The target was an ORC1/DEAH AAA+ ATPase domain-containing protein from Bacillota.

Target sequence: MIKFITGAKGTGKTKIIIDMANDNVETAKGDIVFVTDTDRYMYSLNYRVRMVNAKQLKRGDAPVSEEALIGFLKGLLAGNHDIETLYIDGAHRMLGKTVFEMKDFFDDLREIAKNTDTKFVVTVSENEENFPDFIRA

Starting nanobody (VHH), numbered sequentially along the chain: ELQLVESGGGLVQAGGSLTVSCAASGFTISEYVMGWSRQAPGKERELVAYILARGTTGYEDTVKGRFTISRDNAKNTLYLQMNSLKPEDTAMYYCARIGAVDYGSNYWGQGTQVTVSG

The two are predicted to dock like this:
């Protein structure tokens, strides 16, 4: 299952997804992982939430490749079967792409989600009226 | 059919209080992130408050301590209590459902006007 938190830059998405992650701590029975592209929110997350800064996947100055990010997500899940919820904020910044350029990423993410009980919550940096069809599908 | 209908707006003096309401139908508000956004003339729409499915609330910095979001799950109704109102709070206030399971979509109501004079 994948839940999207949508909206253009500056519409409160990161604040909402952080609060969702922290709220999940109160009832979670498994691990909570928060994948982001910055350390800026480190002190906003409950200590029970495992923050991972995916900038560490970069090769030099290039954006994180989709293959690296998808492979990383698969590796997290294969290495820890107790991940209950996986939060992803800033995937477009990690990849250096607009949402319109991310069809393969979302297709791959949906395939990952089919093969696990892990819940995914993902911010999407675009207003819903402008969404490409492949996000809605 | 999904509907969000805002009400309770009006003219109020600076320093005054007002509560706006949002009646929802076609879905259960406690299963979603719900929020209030506002749009002043010539400005971008901005999120001012939200409430998570499990009840956690969050606020935009300029309204913290003055505004309170709440809901009545039995009436399927969202509220925004606005205290210590300022002229800069003048805007159209929109009820919103933020995000959906498996697909990203927001639903917005038609809005209710809040005008703060003074």
């Amino acid at each position: 299952m994948i839940k999207f938190i949508t909206g253009a830059k500056g519409t409160g998405k990161t604040k909402i997804i952080i609060d969702m992650a922290n709220d999940n701590v109160e009832t979670a029975k498994g691990d909570i992982v928060f994948v982001t592209d910055t350390d800026r929110y480190m002190y906003s997350l409950n200590y029970r939430v495992r923050m991972v800064n995916a900038k560490q996947l970069k090769r030099g100055d290039a954006p994180v490749s989709e293959e690296a990010l998808i492979g990383f997500l698969k590796g997290l899940l294969a290495g820890n079967h107790d991940i209950e919820t996986l939060y992803i904020d800033g995937a477009h910044r990690m990849l250096g792409k607009t949402v319109f350029e991310m069809k393969d990423f979302f297709d791959d993410l949906r395939e990952i989600a089919k093969n696990t009980d892990t819940k995914f919550v993902v911010t999407v940096s675009e207003n819903e009226e402008n969404f490409p069809d492949f996000i809605r599908a | 059919e999904l509907q969000l209908v805002e009400s309770g707006g009006g003219l109020v003096q600076a320093g005054g209080s007002l509560t706006v309401s949002c009646a929802a139908s076609g879905f259960t508000i406690s299963e979603y992130v719900m929020g209030w956004s506002r749009q002043a003339p010539g400005k971008e729409r901005e999120l001012v408050a939200y409430i998570l499915a499990r009840g956690t609330t969050g606020y935009e910095d300029t309204v913290k301590g003055r505004f309170t979001i709440s809901r009545d799950n039995a009436k399927n109704t969202l509220y925004l209590q606005m205290n210590s109102l300022k002229p800069e709070d003048t805007a159209m206030y929109y009820c919103a459902r933020i995000g959906a399971v498996d697909y990203g979509s927001n639903y917005w109501g038609q809005g209710t006007q809040v005008t703060v004079s003074g």

All structures and binding outcomes here came from computation, and none was measured.

## Candidate 1: Ile98

Isoleucine 98 to tyrosine, in the binder's CDR3, gave about as good a binder as the starting baseline, by the model's reckoning. Both side chains lay against Ile16 on a target helix, and binder Val33 gained contact with target Met20. The larger ring apparently fitted without improving on the existing hydrophobic contact, so Ile98 stayed.

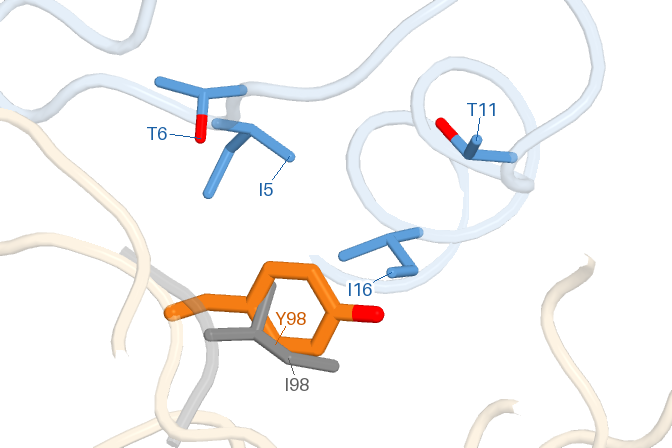
Isoleucine 98 (old side chain, gray) to tyrosine (new side chain, orange), with target Ile5, Thr6, Thr11 and Ile16 in blue. Each close-up shows one of several predicted models, with close polar atoms joined by dashes; only those that persist from model to model count as bonds in the text.

## Candidate 2: Asn106

Given asparagine 106 to alanine in CDR3, the candidate was expected to roughly equal the baseline in binding. Removing the amide cost a hydrogen bond to target Thr6, while alanine kept the backbone hydrogen bond to target Glu128 and rested against it. Binder Val33 reached target Met20, but binder Ile98 left target Ile16. Gains and losses may have balanced, and the mutation was not kept.

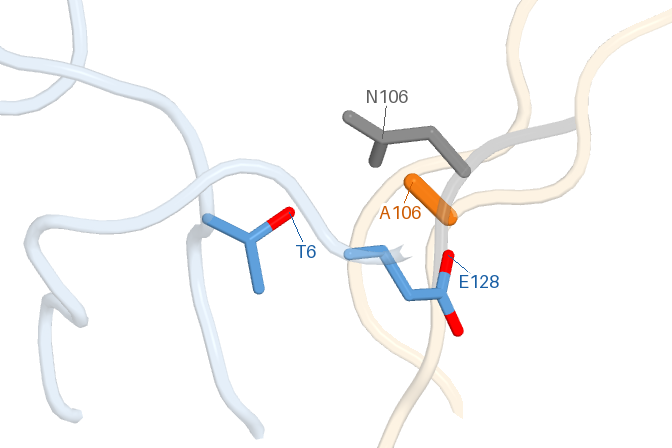
Asparagine 106 to alanine, with target Thr6 and Glu128.

## Candidate 3: Arg54, Thr56 and Tyr103

Arginine 54 to asparagine and threonine 56 to arginine in CDR2 came with tyrosine 103 to arginine in CDR3. The prediction, in a word, was worse, and by a wide margin. In the baseline, Arg54 had leaned on target Asp23, Thr56 had hydrogen-bonded to it, and Tyr103 had lain against target Arg136 and Ala137. The candidate could not be placed reliably on the target. Repulsion between Arg103 and target Arg136 was plausible, but no single mutation could be blamed.

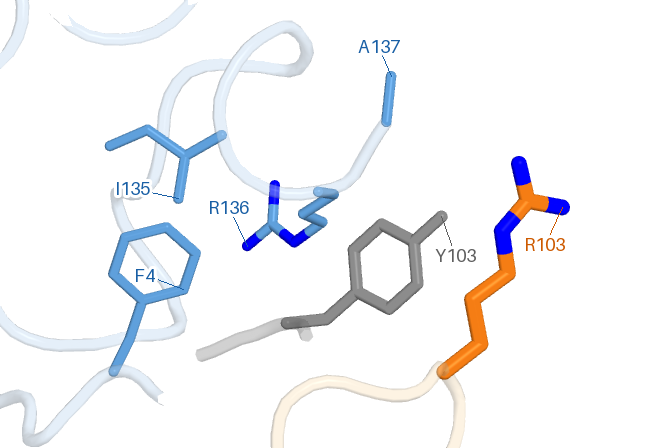
Tyrosine 103 to arginine, laid onto the baseline's pose, with target Phe4, Ile135, Arg136 and Ala137.

## Candidate 4: Thr56

The threonine 56 to glutamate candidate was predicted to show weaker binding than the baseline. A hydrogen bond to target Asp23 gave way to a negative charge beside that same aspartate. The repulsion and the lost bond probably outweighed new contacts from binder Val33, Ile98 and Val101 to target Met20, Ile5 and Lys3, respectively.

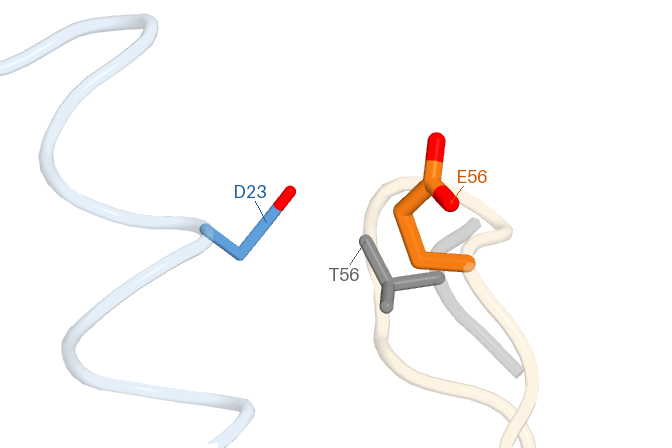
Threonine 56 to glutamate, beside target Asp23.

## Candidate 5: Asn106

Once asparagine 106 to serine was in the sequence, computed affinity was essentially unchanged. Serine lost the bond to target Thr6 but kept the backbone bond to target Glu128, adding a second hydrogen bond and close contact there. Binder Val101 met target Lys3, while binder Arg54 came off target Asp23. One polar partner seemed to substitute for another, and the starting design remained the baseline.

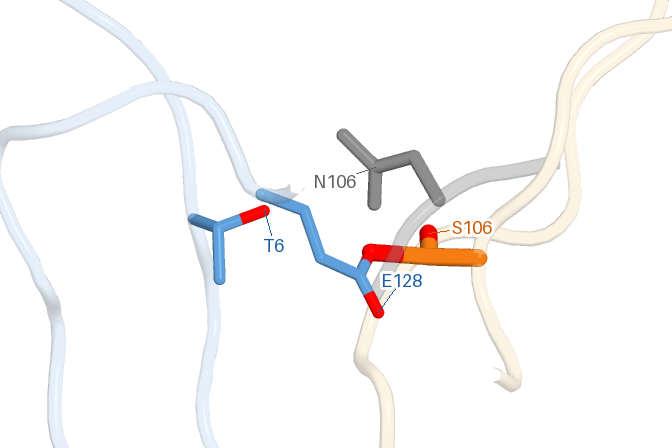
Asparagine 106 to serine, with target Thr6 and Glu128.

## Candidate 6: Gly99, Tyr103 and Gly104

With glycine 99 to threonine, tyrosine 103 to glutamate and glycine 104 to proline, all in CDR3, the modelled binder gripped the target far more tightly. Gly104 had only grazed target Glu128, whereas proline settled against Phe4 on a target strand. Thr99 extended glycine's faint contact with target Phe4 to Ile5 and Met20. Glu103 gave up tyrosine's contacts with target Arg136 and Ala137 and merely brushed Phe4. Binder Val33 also met target Met20.

Replacing two flexible glycines may have steadied the loop, with the proline ring offering a nonpolar surface to the phenylalanine. The individual contributions were not separated, and all three mutations entered the new baseline.

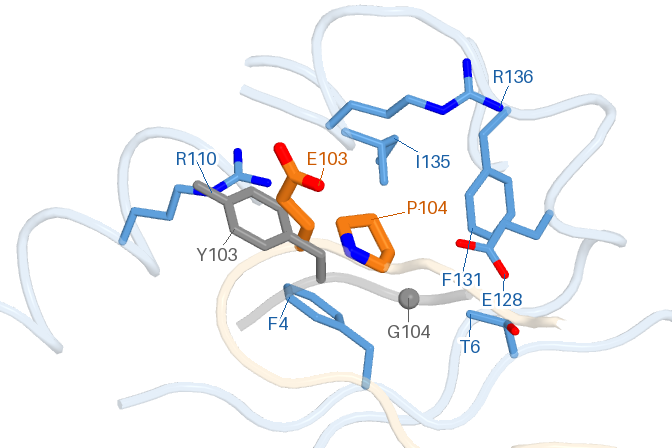
Tyrosine 103 to glutamate and glycine 104 to proline, with target residues including Phe4, Arg110, Glu128 and Arg136.

## Candidate 7: Asp102, Ser105 and Asn106

Aspartate 102 to tyrosine, serine 105 to histidine and asparagine 106 to histidine, all in CDR3, made a weaker binder than the baseline in the model's estimate. Position 102 exchanged its backbone-to-backbone hydrogen bond with target Ile2 for a backbone bond to target Arg110. His105 bonded through its backbone to target Thr6, where serine had lacked a stable partner, and His106 added a second bond and packing to asparagine's link with Thr6. Losing the Ile2 pairing may have outweighed these gains, though the combination left the cause open.

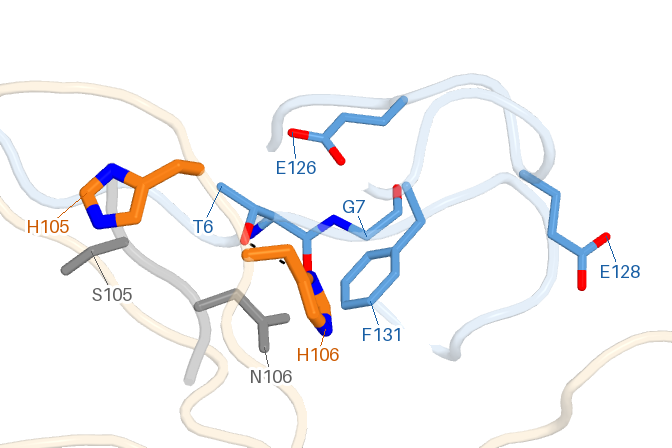
Serine 105 and asparagine 106, each to histidine, with target Thr6, Gly7, Glu126, Glu128 and Phe131.

## Candidate 8: Asn106

Given asparagine 106 to proline, binding was expected to about match the baseline's. The hydrogen bond to target Thr6 disappeared, leaving glancing contacts with target Thr6, Glu128 and Glu129. That suggested the bond was worth little overall, as is common when water can serve as a partner instead. The baseline stood.

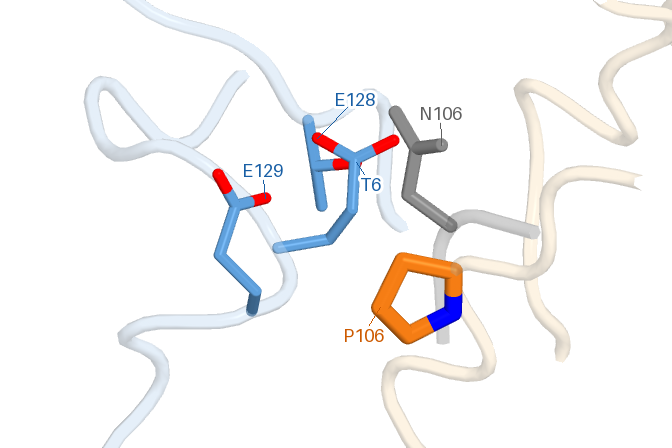
Asparagine 106 to proline, with target Thr6, Glu128 and Glu129.

## Candidate 9: Tyr50

For tyrosine 50 to asparagine in CDR2, the computed verdict took two words: much worse. Tyrosine had spread across Lys15, Ile16 and Asp19 on the target helix and hydrogen-bonded to Asp19. Asparagine kept contact with Ile16 and bonded to Lys15, but no longer engaged Asp19. A short amide probably could not replace the ring's broad surface and the hydroxyl's reach.

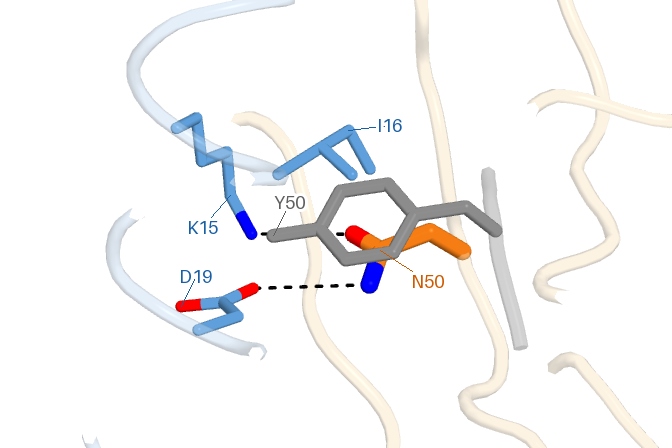
Tyrosine 50 to asparagine, with target Lys15, Ile16 and Asp19.

## Candidate 10: Ile98

The isoleucine 98 to valine candidate was predicted to show binding on par with the baseline. One carbon shorter, valine only skimmed target Ile16, where isoleucine had rested, along with target Phe4, Ile5 and Thr6. Binder Asn106 also lost its bond to Thr6. Neither contact appeared essential, but with no gain, Ile98 was retained.

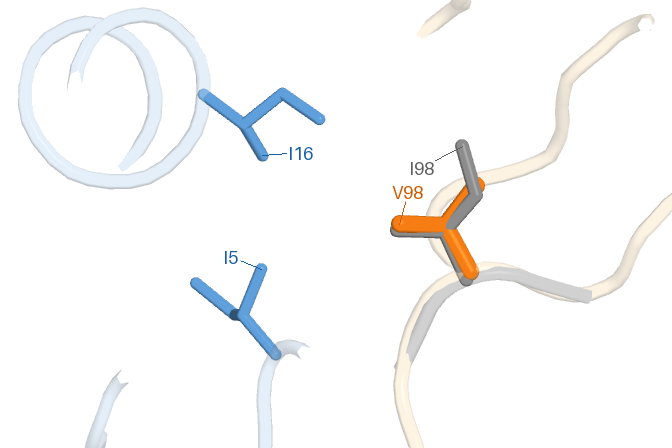
Isoleucine 98 to valine, with target Ile5 and Ile16.

## Candidate 11: Ser105

With serine 105 to asparagine in place, predicted affinity stayed about the same. Serine had held no consistent target contact, and asparagine came just within reach of target Arg136. Exchanging small polar side chains at so loosely engaged a position presumably mattered little, and the mutation was dropped.

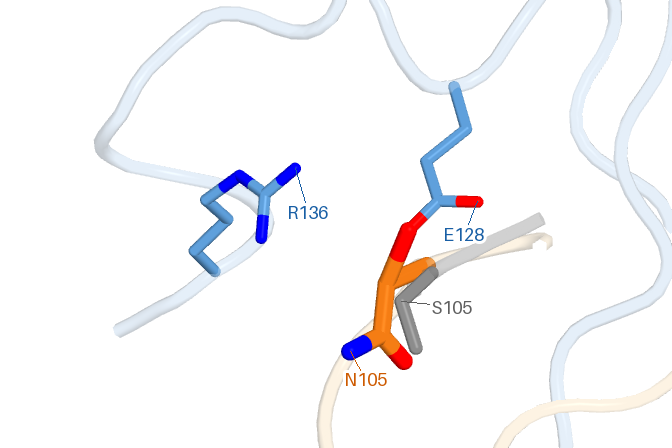
Serine 105 to asparagine, with target Glu128 and Arg136.

## Candidate 12: Leu52, Arg54 and Pro104

The form carrying leucine 52 to tryptophan and arginine 54 to lysine in CDR2, plus proline 104 to alanine in CDR3, was predicted to grip the target far less tightly. Leu52 had sat against target Asp19, Met20 and Asp23, Arg54 had formed a salt bridge with Asp23, and Pro104 had met target Phe4. No trustworthy bound arrangement emerged, so the new contacts were unknown. Tryptophan might have crowded the helix, or alanine loosened CDR3, but neither was tried alone.

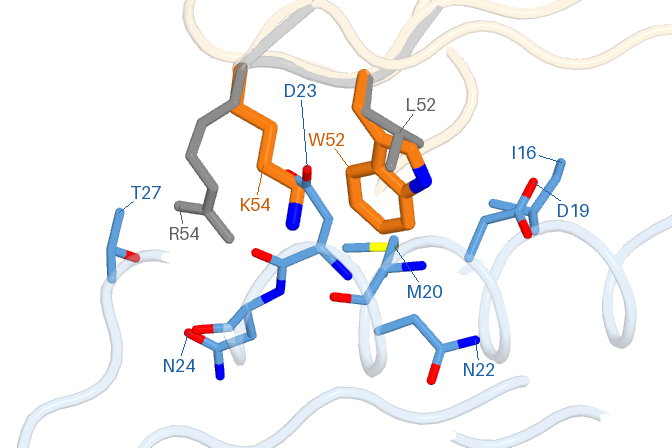
Leucine 52 to tryptophan and arginine 54 to lysine, laid onto the baseline's pose, with target residues including Asp19, Met20 and Asp23.

## Candidate 13: Asp102

By the model's reckoning, aspartate 102 to leucine produced a weaker binder than the baseline. The backbone pairing with target Ile2 was lost, leucine lay against target Arg136, and the binder shifted on the target. Although the lost bond involved no side-chain atoms, aspartate may have favored the loop shape that allowed it. Tyrosine at this position in candidate 7 had also lacked that bond.

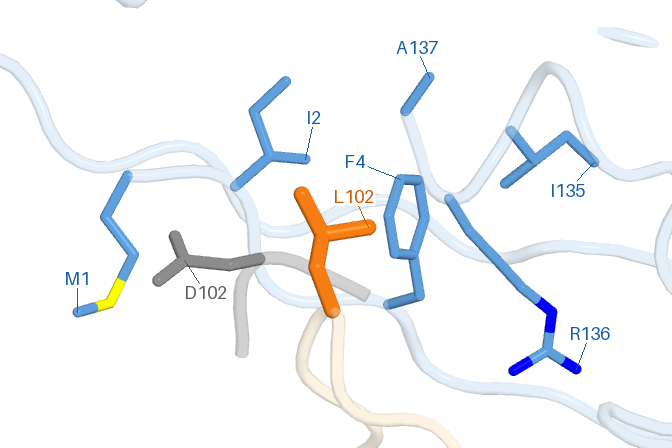
Aspartate 102 to leucine, with target residues including Met1, Ile2, Phe4 and Arg136.

## Candidate 14: Asn106

Given asparagine 106 to lysine, the candidate was expected to bind about as well as the baseline. Lysine gave up the hydrogen bond to target Thr6 and only brushed Thr6 and Glu128. Its positive charge formed no salt bridge with that target glutamate, which perhaps explained the lack of benefit. The baseline was unchanged.

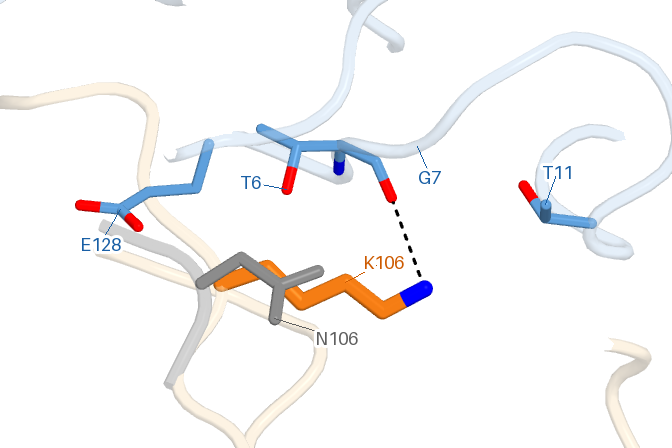
Asparagine 106 to lysine, with target Thr6, Gly7, Thr11 and Glu128.

## Candidate 15: Tyr59

Summed up in a word, the predicted effect of tyrosine 59 to tryptophan in CDR2 was neutral. Both residues made only marginal contact with target Lys15. The larger ring seemed to have no further target surface to cover, and Tyr59 stayed.

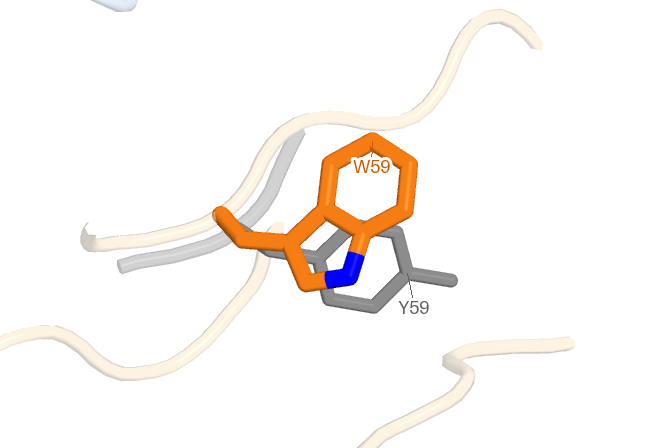
Tyrosine 59 to tryptophan, with no target residue close enough to be drawn.

## Candidate 16: Asn106

Asparagine 106 to alanine, now made on the candidate 6 sequence, was predicted to give stronger binding than the baseline. Alanine lost the hydrogen bond to target Thr6 and only lightly touched target Thr6, Ile135 and Arg136, but the backbone of binder Ile98 gained a bond to Thr6. The small side chain may have let CDR3 settle against the target strand. The same mutation had been neutral in candidate 2, so its benefit apparently depended on the altered loop. This became the baseline.

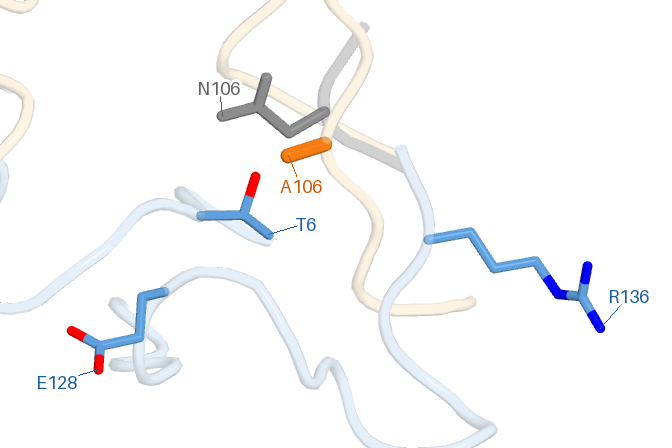
Asparagine 106 to alanine, with target Thr6, Glu128 and Arg136.

## Candidate 17: Leu52, Glu103 and Ser105

Once leucine 52 to isoleucine, glutamate 103 to glycine and serine 105 to threonine were in the sequence, computed affinity was much lower. Ile52 kept leucine's contacts with target Asp19, Met20 and Asp23. Gly103 lost the salt bridge that glutamate made to target Arg110 in this baseline and scarcely reached target Ala137, while the backbone bond from position 105 moved from target Thr6 to Glu128.

The binder shifted, losing backbone bonds from Ile98 to target Thr6 and from Asp102 to target Arg110. New contacts from binder Val33, Thr56 and Pro104 to target Ile16, Asp19 and Glu128, respectively, did not compensate. Lost charge pairing and a more flexible loop were plausible causes, though no mutation was isolated.

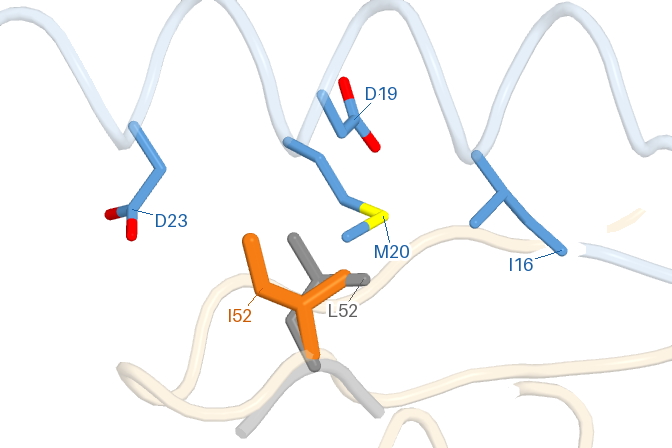
Leucine 52 to isoleucine, with target Ile16, Asp19, Met20 and Asp23.

## The resulting design

Candidate 16 was the best overall, predicted to bind far better than the start, with a confidently modelled interface. It carried glycine 99 to threonine, tyrosine 103 to glutamate, glycine 104 to proline and asparagine 106 to alanine.

Final sequence: ELQLVESGGGLVQAGGSLTVSCAASGFTISEYVMGWSRQAPGKERELVAYILARGTTGYEDTVKGRFTISRDNAKNTLYLQMNSLKPEDTAMYYCARITAVDEPSAYWGQGTQVTVSG

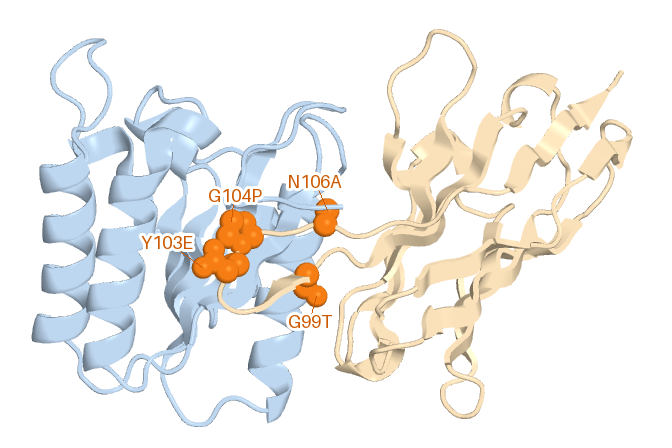
The whole final complex, with the target pale blue, the binder pale orange and side chains that differ from the start as orange spheres.

The predictions favored a binder that held two target surfaces. Against the helix, they favored a large aromatic hydrogen-bond donor at binder position 50, spanning target Lys15, Ile16 and Asp19. Aliphatic binder residues Val33, Leu47, Leu52 and Ile98 covered target Ile16 and Met20, while positive Arg54 and the Thr56 hydroxyl suited target Asp23.

Along the target's first strand, they favored a CDR3 that paired backbone to backbone, with binder Ile98, Ala100 and Asp102 meeting target Thr6, Phe4 and Ile2. The preferred loop combined Thr99 against target Lys3 and Ile5, negative Glu103 opposite target Arg110, Pro104 against hydrophobic target Phe4, Val124 and Phe134, and a small alanine at 106. Binder positions 59, 98, 105 and 106 tolerated every single mutation tried.

The predictions argued against a short amide at binder position 50, a negative charge at 56, and replacements of Asp102 that broke its backbone pairing. Less certainly, since the evidence came from combined mutations, they also disfavored extra bulk at 52 and giving up Glu103 or Pro104.